Q: How can a nanobody grip a surface that mixes greasy side chains with acids and hydroxyls, when every polar group it buries must give up water? The surface belongs to a blue (type 1) copper domain protein from Halomicrobium.

The target sequence is: MLGTGVLGGCLSDSRDRTIAVGPGHRTVFEPEAVTVPSGATITWVLKSDNHNVVPATVPAGSDWEGTPGRPSITYGSGYSYETTFTISGTYDYFCQPHVDAGMTGSVVVE

The starting nanobody is: QVQLVESGGGSVQAGGSLRLSCAASGSVTRSMIMAWFRQAPGKGREGVAVIFNNPHYADAVKGRFTISQDNAKNTLYLQMNSLKPEDTAMYYCAAIKPGIVLRDWSNVDEYDYWGQGTQVTVSS

Modelled complex:
Amino acid sequence: MLGTGVLGGCLSDSRDRTIAVGPGHRTVFEPEAVTVPSGATITWVLKSDNHNVVPATVPAGSDWEGTPGRPSITYGSGYSYETTFTISGTYDYFCQPHVDAGMTGSVVVE
Amino acid sequence: QVQLVESGGGSVQAGGSLRLSCAASGSVTRSMIMAWFRQAPGKGREGVAVIFNNPHYADAVKGRFTISQDNAKNTLYLQMNSLKPEDTAMYYCAAIKPGIVLRDWSNVDEYDYWGQGTQVTVSS
Repeated sequence: MLGTGVLGGCLSDSRDRTIAVGPGHRTVFEPEAVTVPSGATITWVLKSDNHNVVPATVPAGSDWEGTPGRPSITYGSGYSYETTFTISGTYDYFCQPHVDAGMTGSVVVE
Repeated sequence: QVQLVESGGGSVQAGGSLRLSCAASGSVTRSMIMAWFRQAPGKGREGVAVIFNNPHYADAVKGRFTISQDNAKNTLYLQMNSLKPEDTAMYYCAAIKPGIVLRDWSNVDEYDYWGQGTQVTVSS
């Protein structure tokens, strides 16, 4: 376990983030928006059933596909999906079963 | 079955401002990807701006134009400031339901729904 308190030189920032998917059976990504440096790894952890991560708009050159399979494929509680982002820009995404309920999110890669 | 109707076009001198509106009706969902395109005489239709959660802009308009939407009214806006003669074009509203990754938001072939356009003319 690594402490995240003040370190000598104040040079350490966590570059990785975890996003909860459907916590408390709410149709949300939490946090809804994150900003990370290039090279950061984002992990989505499903906290309820019937969710996925489907990209909507991505920066030019990105090959990010979101969760494996066609956008109709969903996953259940406990599933974890991660990817590392290198191309700077804004990645907008959604959960396909719940997009009309507003289940969307974004990653800003600096 | 989505219908898009643009309004707010007109003539203005260089340096002026206009705000375009695009009213969406029909089978509109809250989570449409929406965009503005423009077409000058004798040229192809080019992307101006797109929005889903966050906006993206063509380089030629960045810092001068702002895309936004009012979900309660199903209306997309384009605020155009510091207008230049090269901004003269027919402006079109476009939309698509999210489903396939939109890697080139400026590609006209990606959009299923189009308005009839509103003319913007910027005189020197």

A: It has to match shape and polarity together. All structures and binding effects here are computed predictions, not measurements. Numbering runs sequentially along each chain, without an antibody scheme, and each step makes one substitution in the parent, the best design so far.

Q: Determine whether predicted binding rises after I33E, in the binder's CDR1.

A: No, it falls sharply. Ile33 rests against the target's Ala56 and Thr57, whereas the glutamate variant cannot be placed reliably. Burying a charge against these small, neutral residues is probably costly.

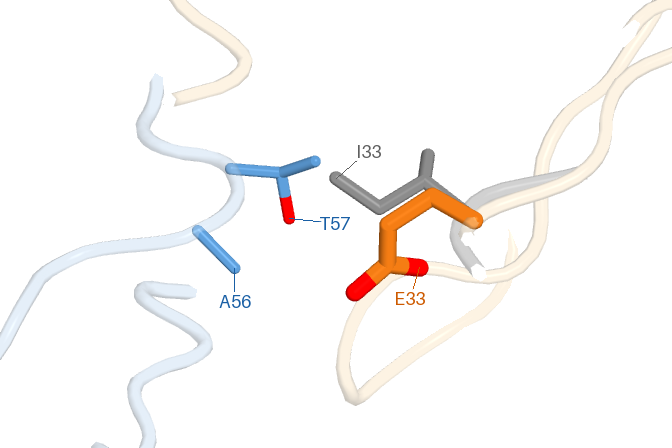
I33E laid onto the parent's pose near target Ala56 and Thr57, with the old side chain gray, the new one orange and target residues blue. Only one of the repeated predictions is pictured each time, with dashes for its possible hydrogen bonds; the text follows the consensus of the predictions, so the two can differ.

Q: What's F52Y, in CDR2, likely to do to binding?

A: Likely diminish it. Phe52 lies against the target's Ala56, Phe94 and Thr104. Tyrosine keeps these and reaches target Asp92, while binder Asn53 gains a hydrogen bond to target Ser106. The contacts don't explain the loss, though the added hydroxyl may be costly to bury.

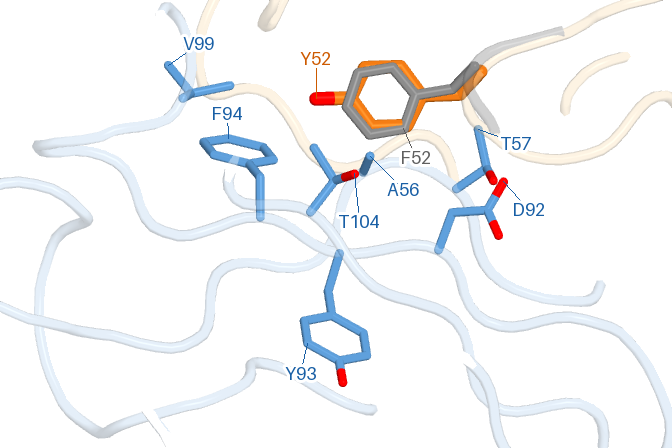
F52Y with target residues including Ala56, Asp92, Phe94 and Thr104.

Q: Is H56Q, also in CDR2, likely to make the binder stickier toward the target?

A: Yes, likely stickier. His56 leans on target Thr90, while glutamine only grazes Thr57 and Thr90. Binder Asn53 gains a hydrogen bond to target Ser106, and binder Asn54 eases off target Asp92. A flexible amide may let the loop settle better, but that Ser106 bond also appears with F52Y, so it is not a sufficient explanation. H56Q is carried forward.

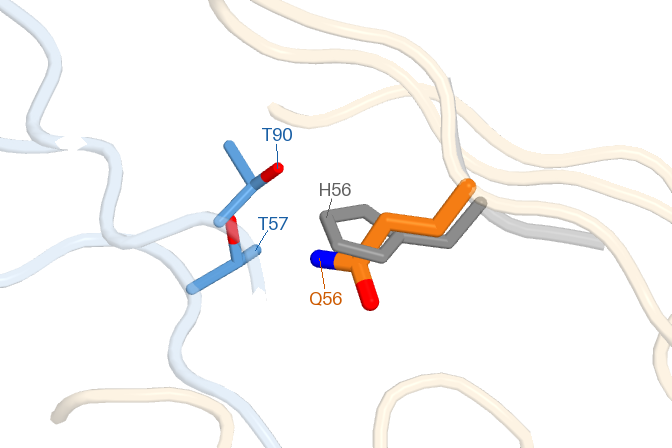
H56Q beside target Thr57 and Thr90.

Q: Assess whether the R103K variant, changed in CDR3, is likely to gain or lose affinity.

A: Likely to lose affinity. Arg103 lies along the target's Val58 and Asp63 and hydrogen-bonds to the backbone of Ser62 and Trp64. Lysine trades all this for a salt bridge with target Glu65, and binder Leu102 loses its backbone bond to Val58. Positive charge alone apparently cannot replace arginine's broad, hydrogen-bonding tip.

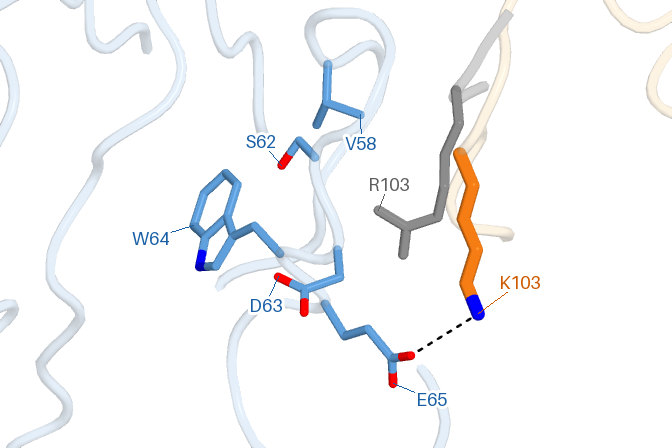
R103K with target Val58, Ser62, Asp63, Trp64 and Glu65.

Q: Does the P98F variant, also in CDR3, hold on to the target more tightly?

A: Seemingly not; its predicted grip loosens. Pro98 touches target Phe94, but phenylalanine finds no lasting contact, perhaps because it is too large for the space. CDR1 makes new contacts with the target's Phe94, Val99 and Asp100, though binder Ser31 loses its hydrogen bond to the Val99 backbone.

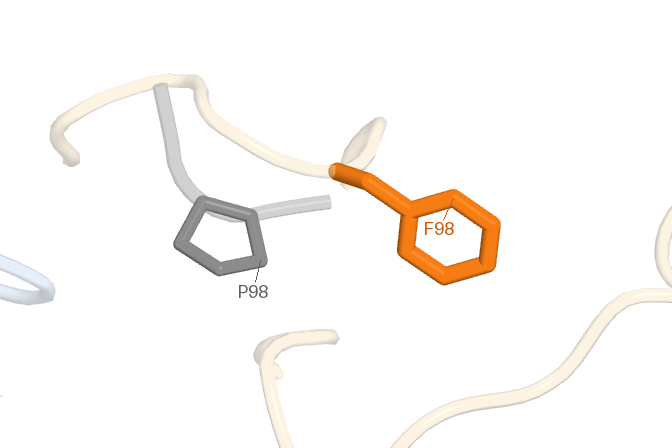
P98F with the old binder laid onto the new pose, and no target residue close enough to draw.

Q: After F52Y, this time alongside Gln56, how well does the binder bind?

A: Probably less well than the parent, the model suggests. Either ring touches the target's Ala56, Asp92, Phe94 and Thr104, so the hydroxyl adds no partner. CDR1 shifts as with P98F, and binder Pro98 loses target Phe94. The agreement across both backgrounds suggests a preference for an unsubstituted ring.

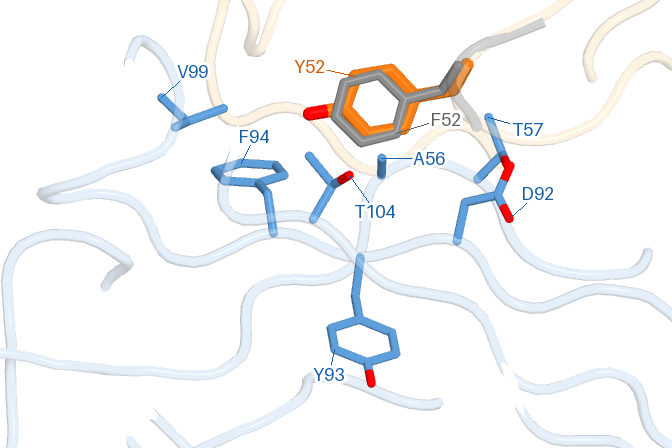
F52Y in the Gln56 background, with target residues including Ala56, Asp92, Phe94 and Thr104.

Q: Determine whether predicted binding rises after L102N, in CDR3.

A: No, it falls. Leu102 pairs its backbone with those of target Ala56 and Val58 and rests against Thr57. Asparagine only brushes Ala56 and Val58, and binder Ser31 loses its hold on target Val99. A new salt bridge from binder Arg103 to target Glu65 does not compensate. Leucine's nonpolar side chain may help shield the pairing from water.

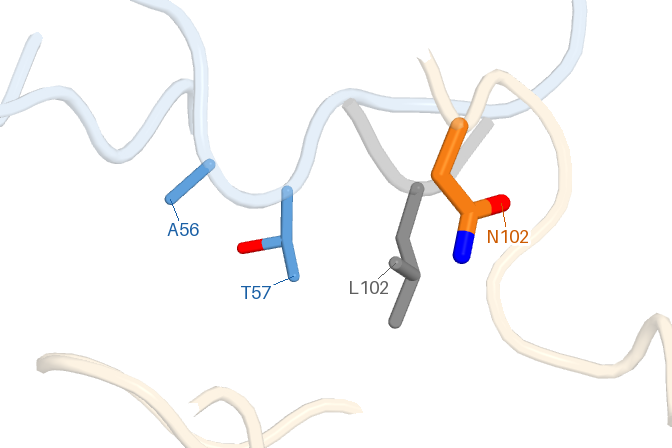
L102N beside target Ala56 and Thr57.

Q: What's T29S, in CDR1, likely to do to binding?

A: Likely nothing. Thr29 touches target Asp100, and serine, a methyl group smaller, hardly reaches it. Binder Arg30 gains contacts with the target's Val99 and Asp100, while binder Ser31 loses its bond to Val99. These changes may roughly cancel, and the parent keeps threonine.

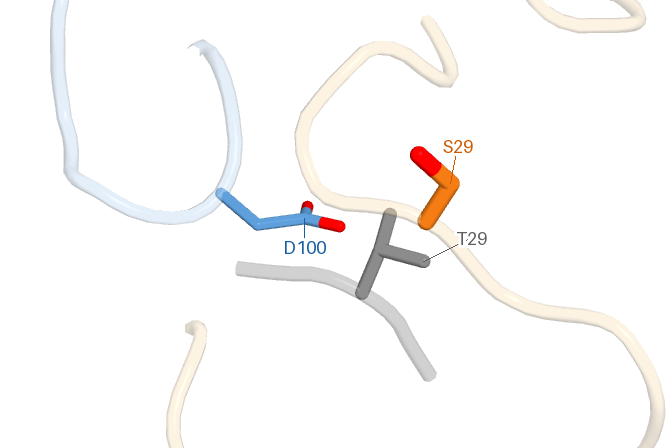
T29S beside target Asp100.

Q: Is R103M, in CDR3, likely to make the binder stickier?

A: No, likely much less sticky. Methionine still touches target Asp63 but loses Val58, and it cannot donate arginine's hydrogen bonds to the Ser62 and Trp64 backbone. Binder Ser31, Phe52 and Asn53 also lose contacts. A long side chain seems insufficient without the polar tip.

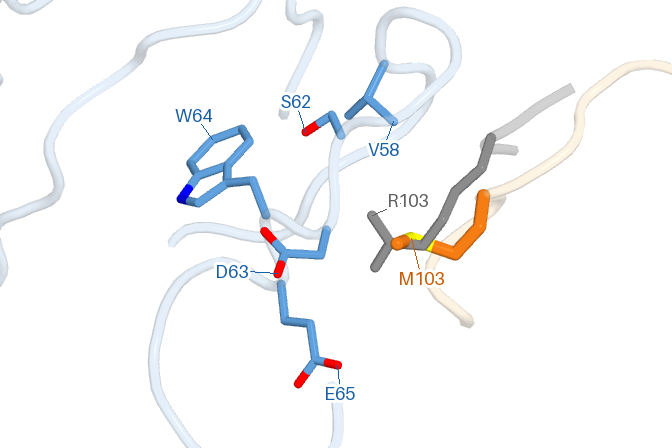
R103M with target Val58, Ser62, Asp63, Trp64 and Glu65.

Q: Assess whether the S31R variant, changed in CDR1, is likely to gain or lose affinity.

A: Likely neither; affinity probably holds. Ser31 touches target Val99 and hydrogen-bonds to its backbone. Arginine keeps the touch but bonds to target Thr104 instead, and binder Arg30 gains a bond to target Asp100. It looks like an even exchange, and serine stays.

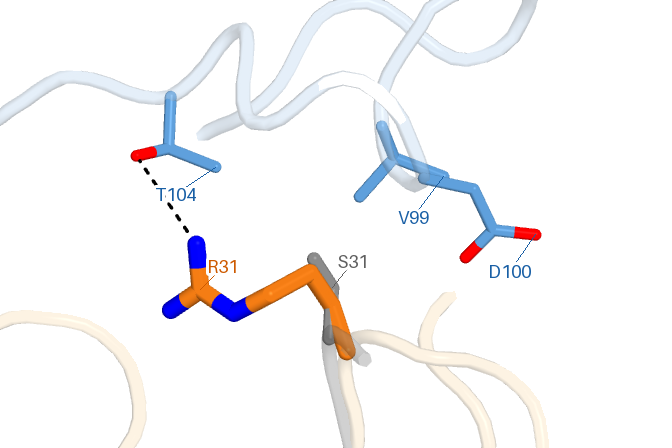
S31R with target Val99, Asp100 and Thr104.

Q: Does the G99F variant, changed in the binder's CDR3, hold on more tightly?

A: Seemingly not; its modelled grip loosens. Gly99 sits just within reach of the target's Val54, Pro55, Pro71 and Phe94, whereas phenylalanine only skims Pro71. Binder Arg30, Ser31 and Pro98 gain contacts, but Ser31 loses its bond to target Val99. The loop may need glycine's small size or backbone freedom.

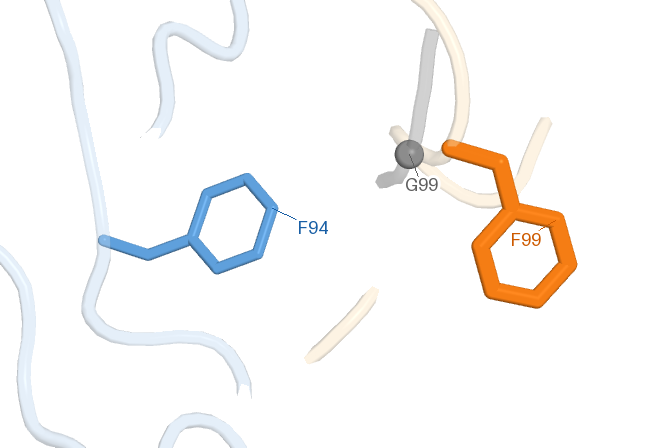
G99F near target Phe94.

Q: After F52L, in CDR2, how well does the binder bind?

A: Probably far less well than before, with no dependable predicted pose. Phe52 spans the target's Ala56, Asp92, Phe94 and Thr104, and branched leucine presumably cannot cover them as a flat ring does. Together with tyrosine, this suggests that both shape and a nonpolar tip matter.

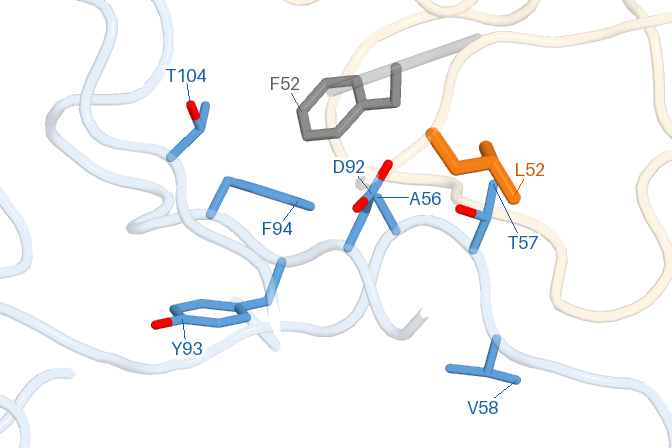
F52L laid onto the parent's pose, with target residues including Ala56, Asp92, Phe94 and Thr104.

Q: Determine whether predicted binding rises after L102R, in CDR3.

A: No, it falls steeply. Arginine preserves the backbone pairing with target Ala56 and Val58 and lies against Ala56 and Thr57, so the local contacts don't explain the drop. Elsewhere, binder Ser31 and Asn53 lose bonds to target Val99 and Ser106, respectively. As with asparagine, a polar side chain may be poorly suited to this spot.

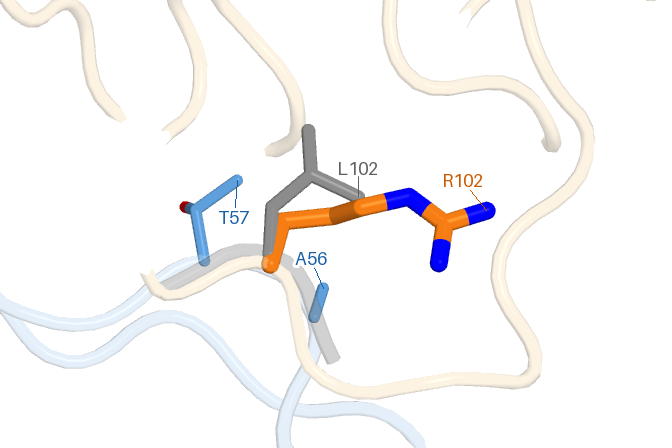
L102R beside target Ala56 and Thr57.

Q: What's I33Y, in CDR1, likely to do to binding?

A: Likely diminish it greatly. Isoleucine's contact with target Ala56 and Thr57 gives way to a complex the model cannot settle. Tyrosine is bulky and, like glutamate, ends in a polar group, so the site probably favors something compact and nonpolar.

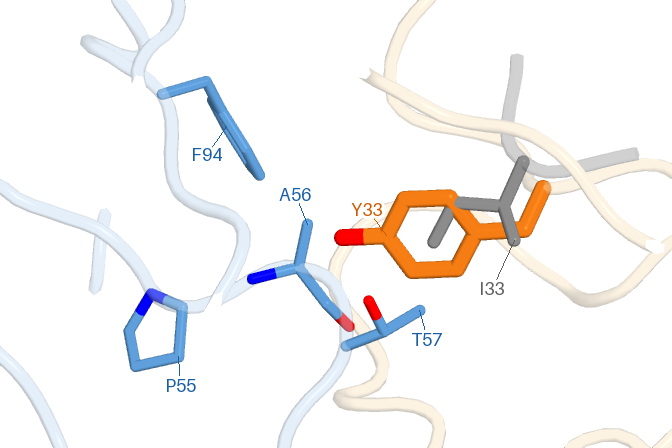
I33Y laid onto the parent's pose, with target Pro55, Ala56, Thr57 and Phe94.

Q: Is P98V, in CDR3, likely to make the binder stickier?

A: Yes, likely stickier. Valine keeps proline's contact with target Phe94. Binder Phe52 now reaches target Val99, and binder Asn53 engages target Glu32 and Thr104, although hydrogen bonds to the target's Asp92, Val99 and Gly105 are lost. Valine may free the backbone while staying small enough to fit, unlike phenylalanine. P98V joins the parent.

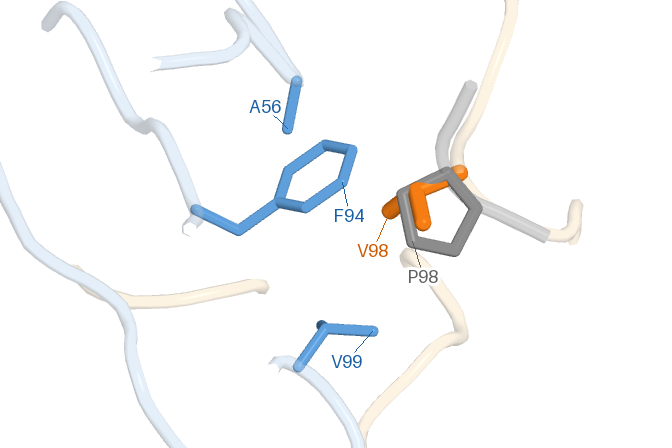
P98V with target Ala56, Phe94 and Val99.

Q: Assess whether the V101P variant, also in CDR3, is likely to gain or lose affinity.

A: Likely neither; affinity probably holds. Val101 touches the target's Pro55 and Val58, and proline keeps only Pro55. CDR2 gains hydrogen bonds to target Asp92, Gly105 and Ser106 but gives up the contacts that arrived with P98V. Either small nonpolar residue seems acceptable, and valine stays.

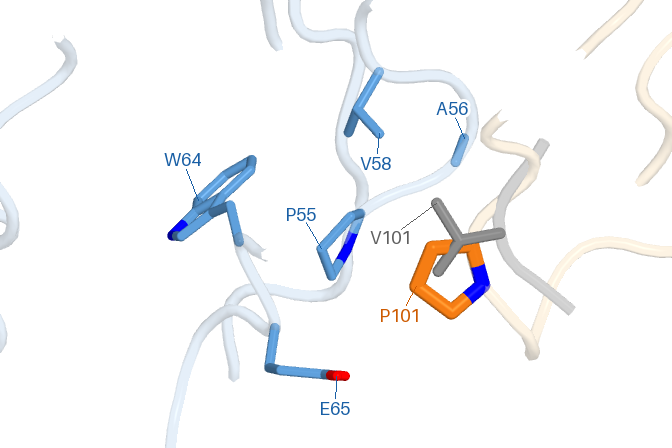
V101P with target residues including Pro55 and Val58.

Q: Does the N54S variant, changed in CDR2, hold on more tightly?

A: Seemingly yes, as predicted. Asn54 touches target Thr90 and bonds through its backbone to Asp92. Serine keeps the backbone bond, gives up Thr90 and adds a hydrogen bond to target Ser106, while binder Asn53 loses its bond to target Glu32. The short hydroxyl side chain probably suits these polar strands better. N54S is carried forward.

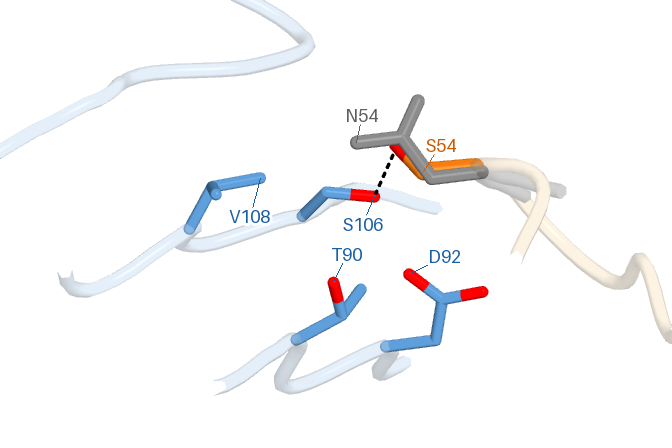
N54S with target Thr90, Asp92, Ser106 and Val108.

Q: After R103L, in CDR3, how well does the binder bind?

A: Probably less well than before, by the prediction. In this parent, Arg103 lies against target Val58 and hydrogen-bonds to the Ser62 backbone. Leucine makes only glancing contact with the target's Val58, Pro59, Ala60 and Ser62. Like lysine and methionine, it fails to reproduce arginine's hold on the backbone.

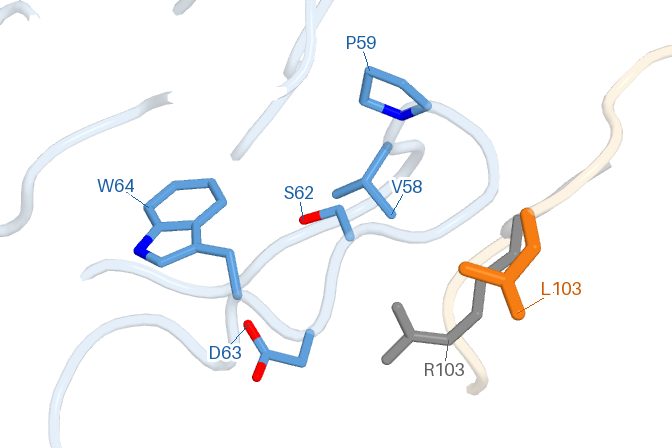
R103L with target Val58, Pro59, Ser62, Asp63 and Trp64.

Q: Determine whether predicted binding rises after R30K, in CDR1.

A: No, it stays flat. Arg30 touches target Asp100 and hydrogen-bonds to the Ala101 backbone, while lysine settles against target Gly102 instead. That bond appears dispensable, and the parent keeps arginine.

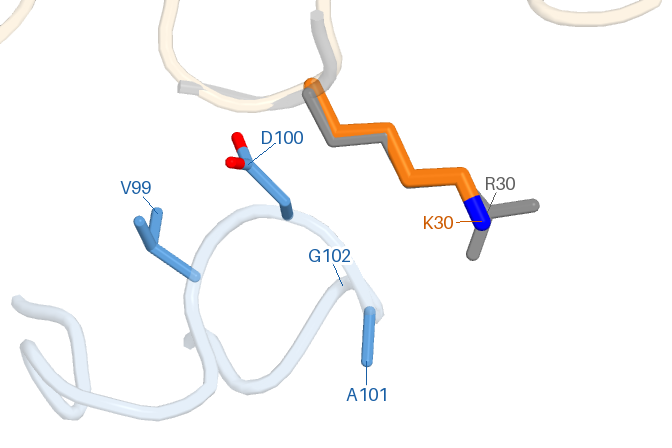
R30K with target Val99, Asp100, Ala101 and Gly102.

Q: Which design comes out best overall?

A: The one carrying H56Q, P98V and N54S. It is predicted to bind far better than the start, with a confidently modelled interface.

Its sequence is: QVQLVESGGGSVQAGGSLRLSCAASGSVTRSMIMAWFRQAPGKGREGVAVIFNSPQYADAVKGRFTISQDNAKNTLYLQMNSLKPEDTAMYYCAAIKVGIVLRDWSNVDEYDYWGQGTQVTVSS

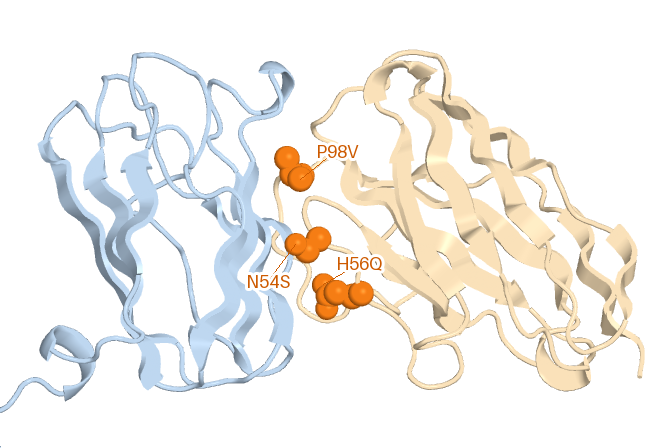
The whole final complex, with the target pale blue, the binder pale orange and side chains that differ from the start as orange spheres.

Q: What does this target want from a binder?

A: The predictions favor a closely fitted nonpolar core: binder Ile33 against target Ala56 and Thr57, Phe52's plain ring over target Phe94, and a small residue, best valine, at binder position 98. In CDR3 they favor keeping Gly99, with Leu102 pairing its backbone to target Ala56 and Val58, and Arg103 bonding to the backbone of target Ser62. In CDR2 they favor Asn53 and a short Ser54 bonding to target Asp92 and Ser106, with glutamine at binder position 56.

Binder positions 29, 30, 31 and 101 tolerate the substitutions tried. The predictions argue against charge or bulk at 33, tyrosine or leucine at 52, large rings at 98 or 99, polar side chains at 102 and replacing Arg103, even with another positive charge.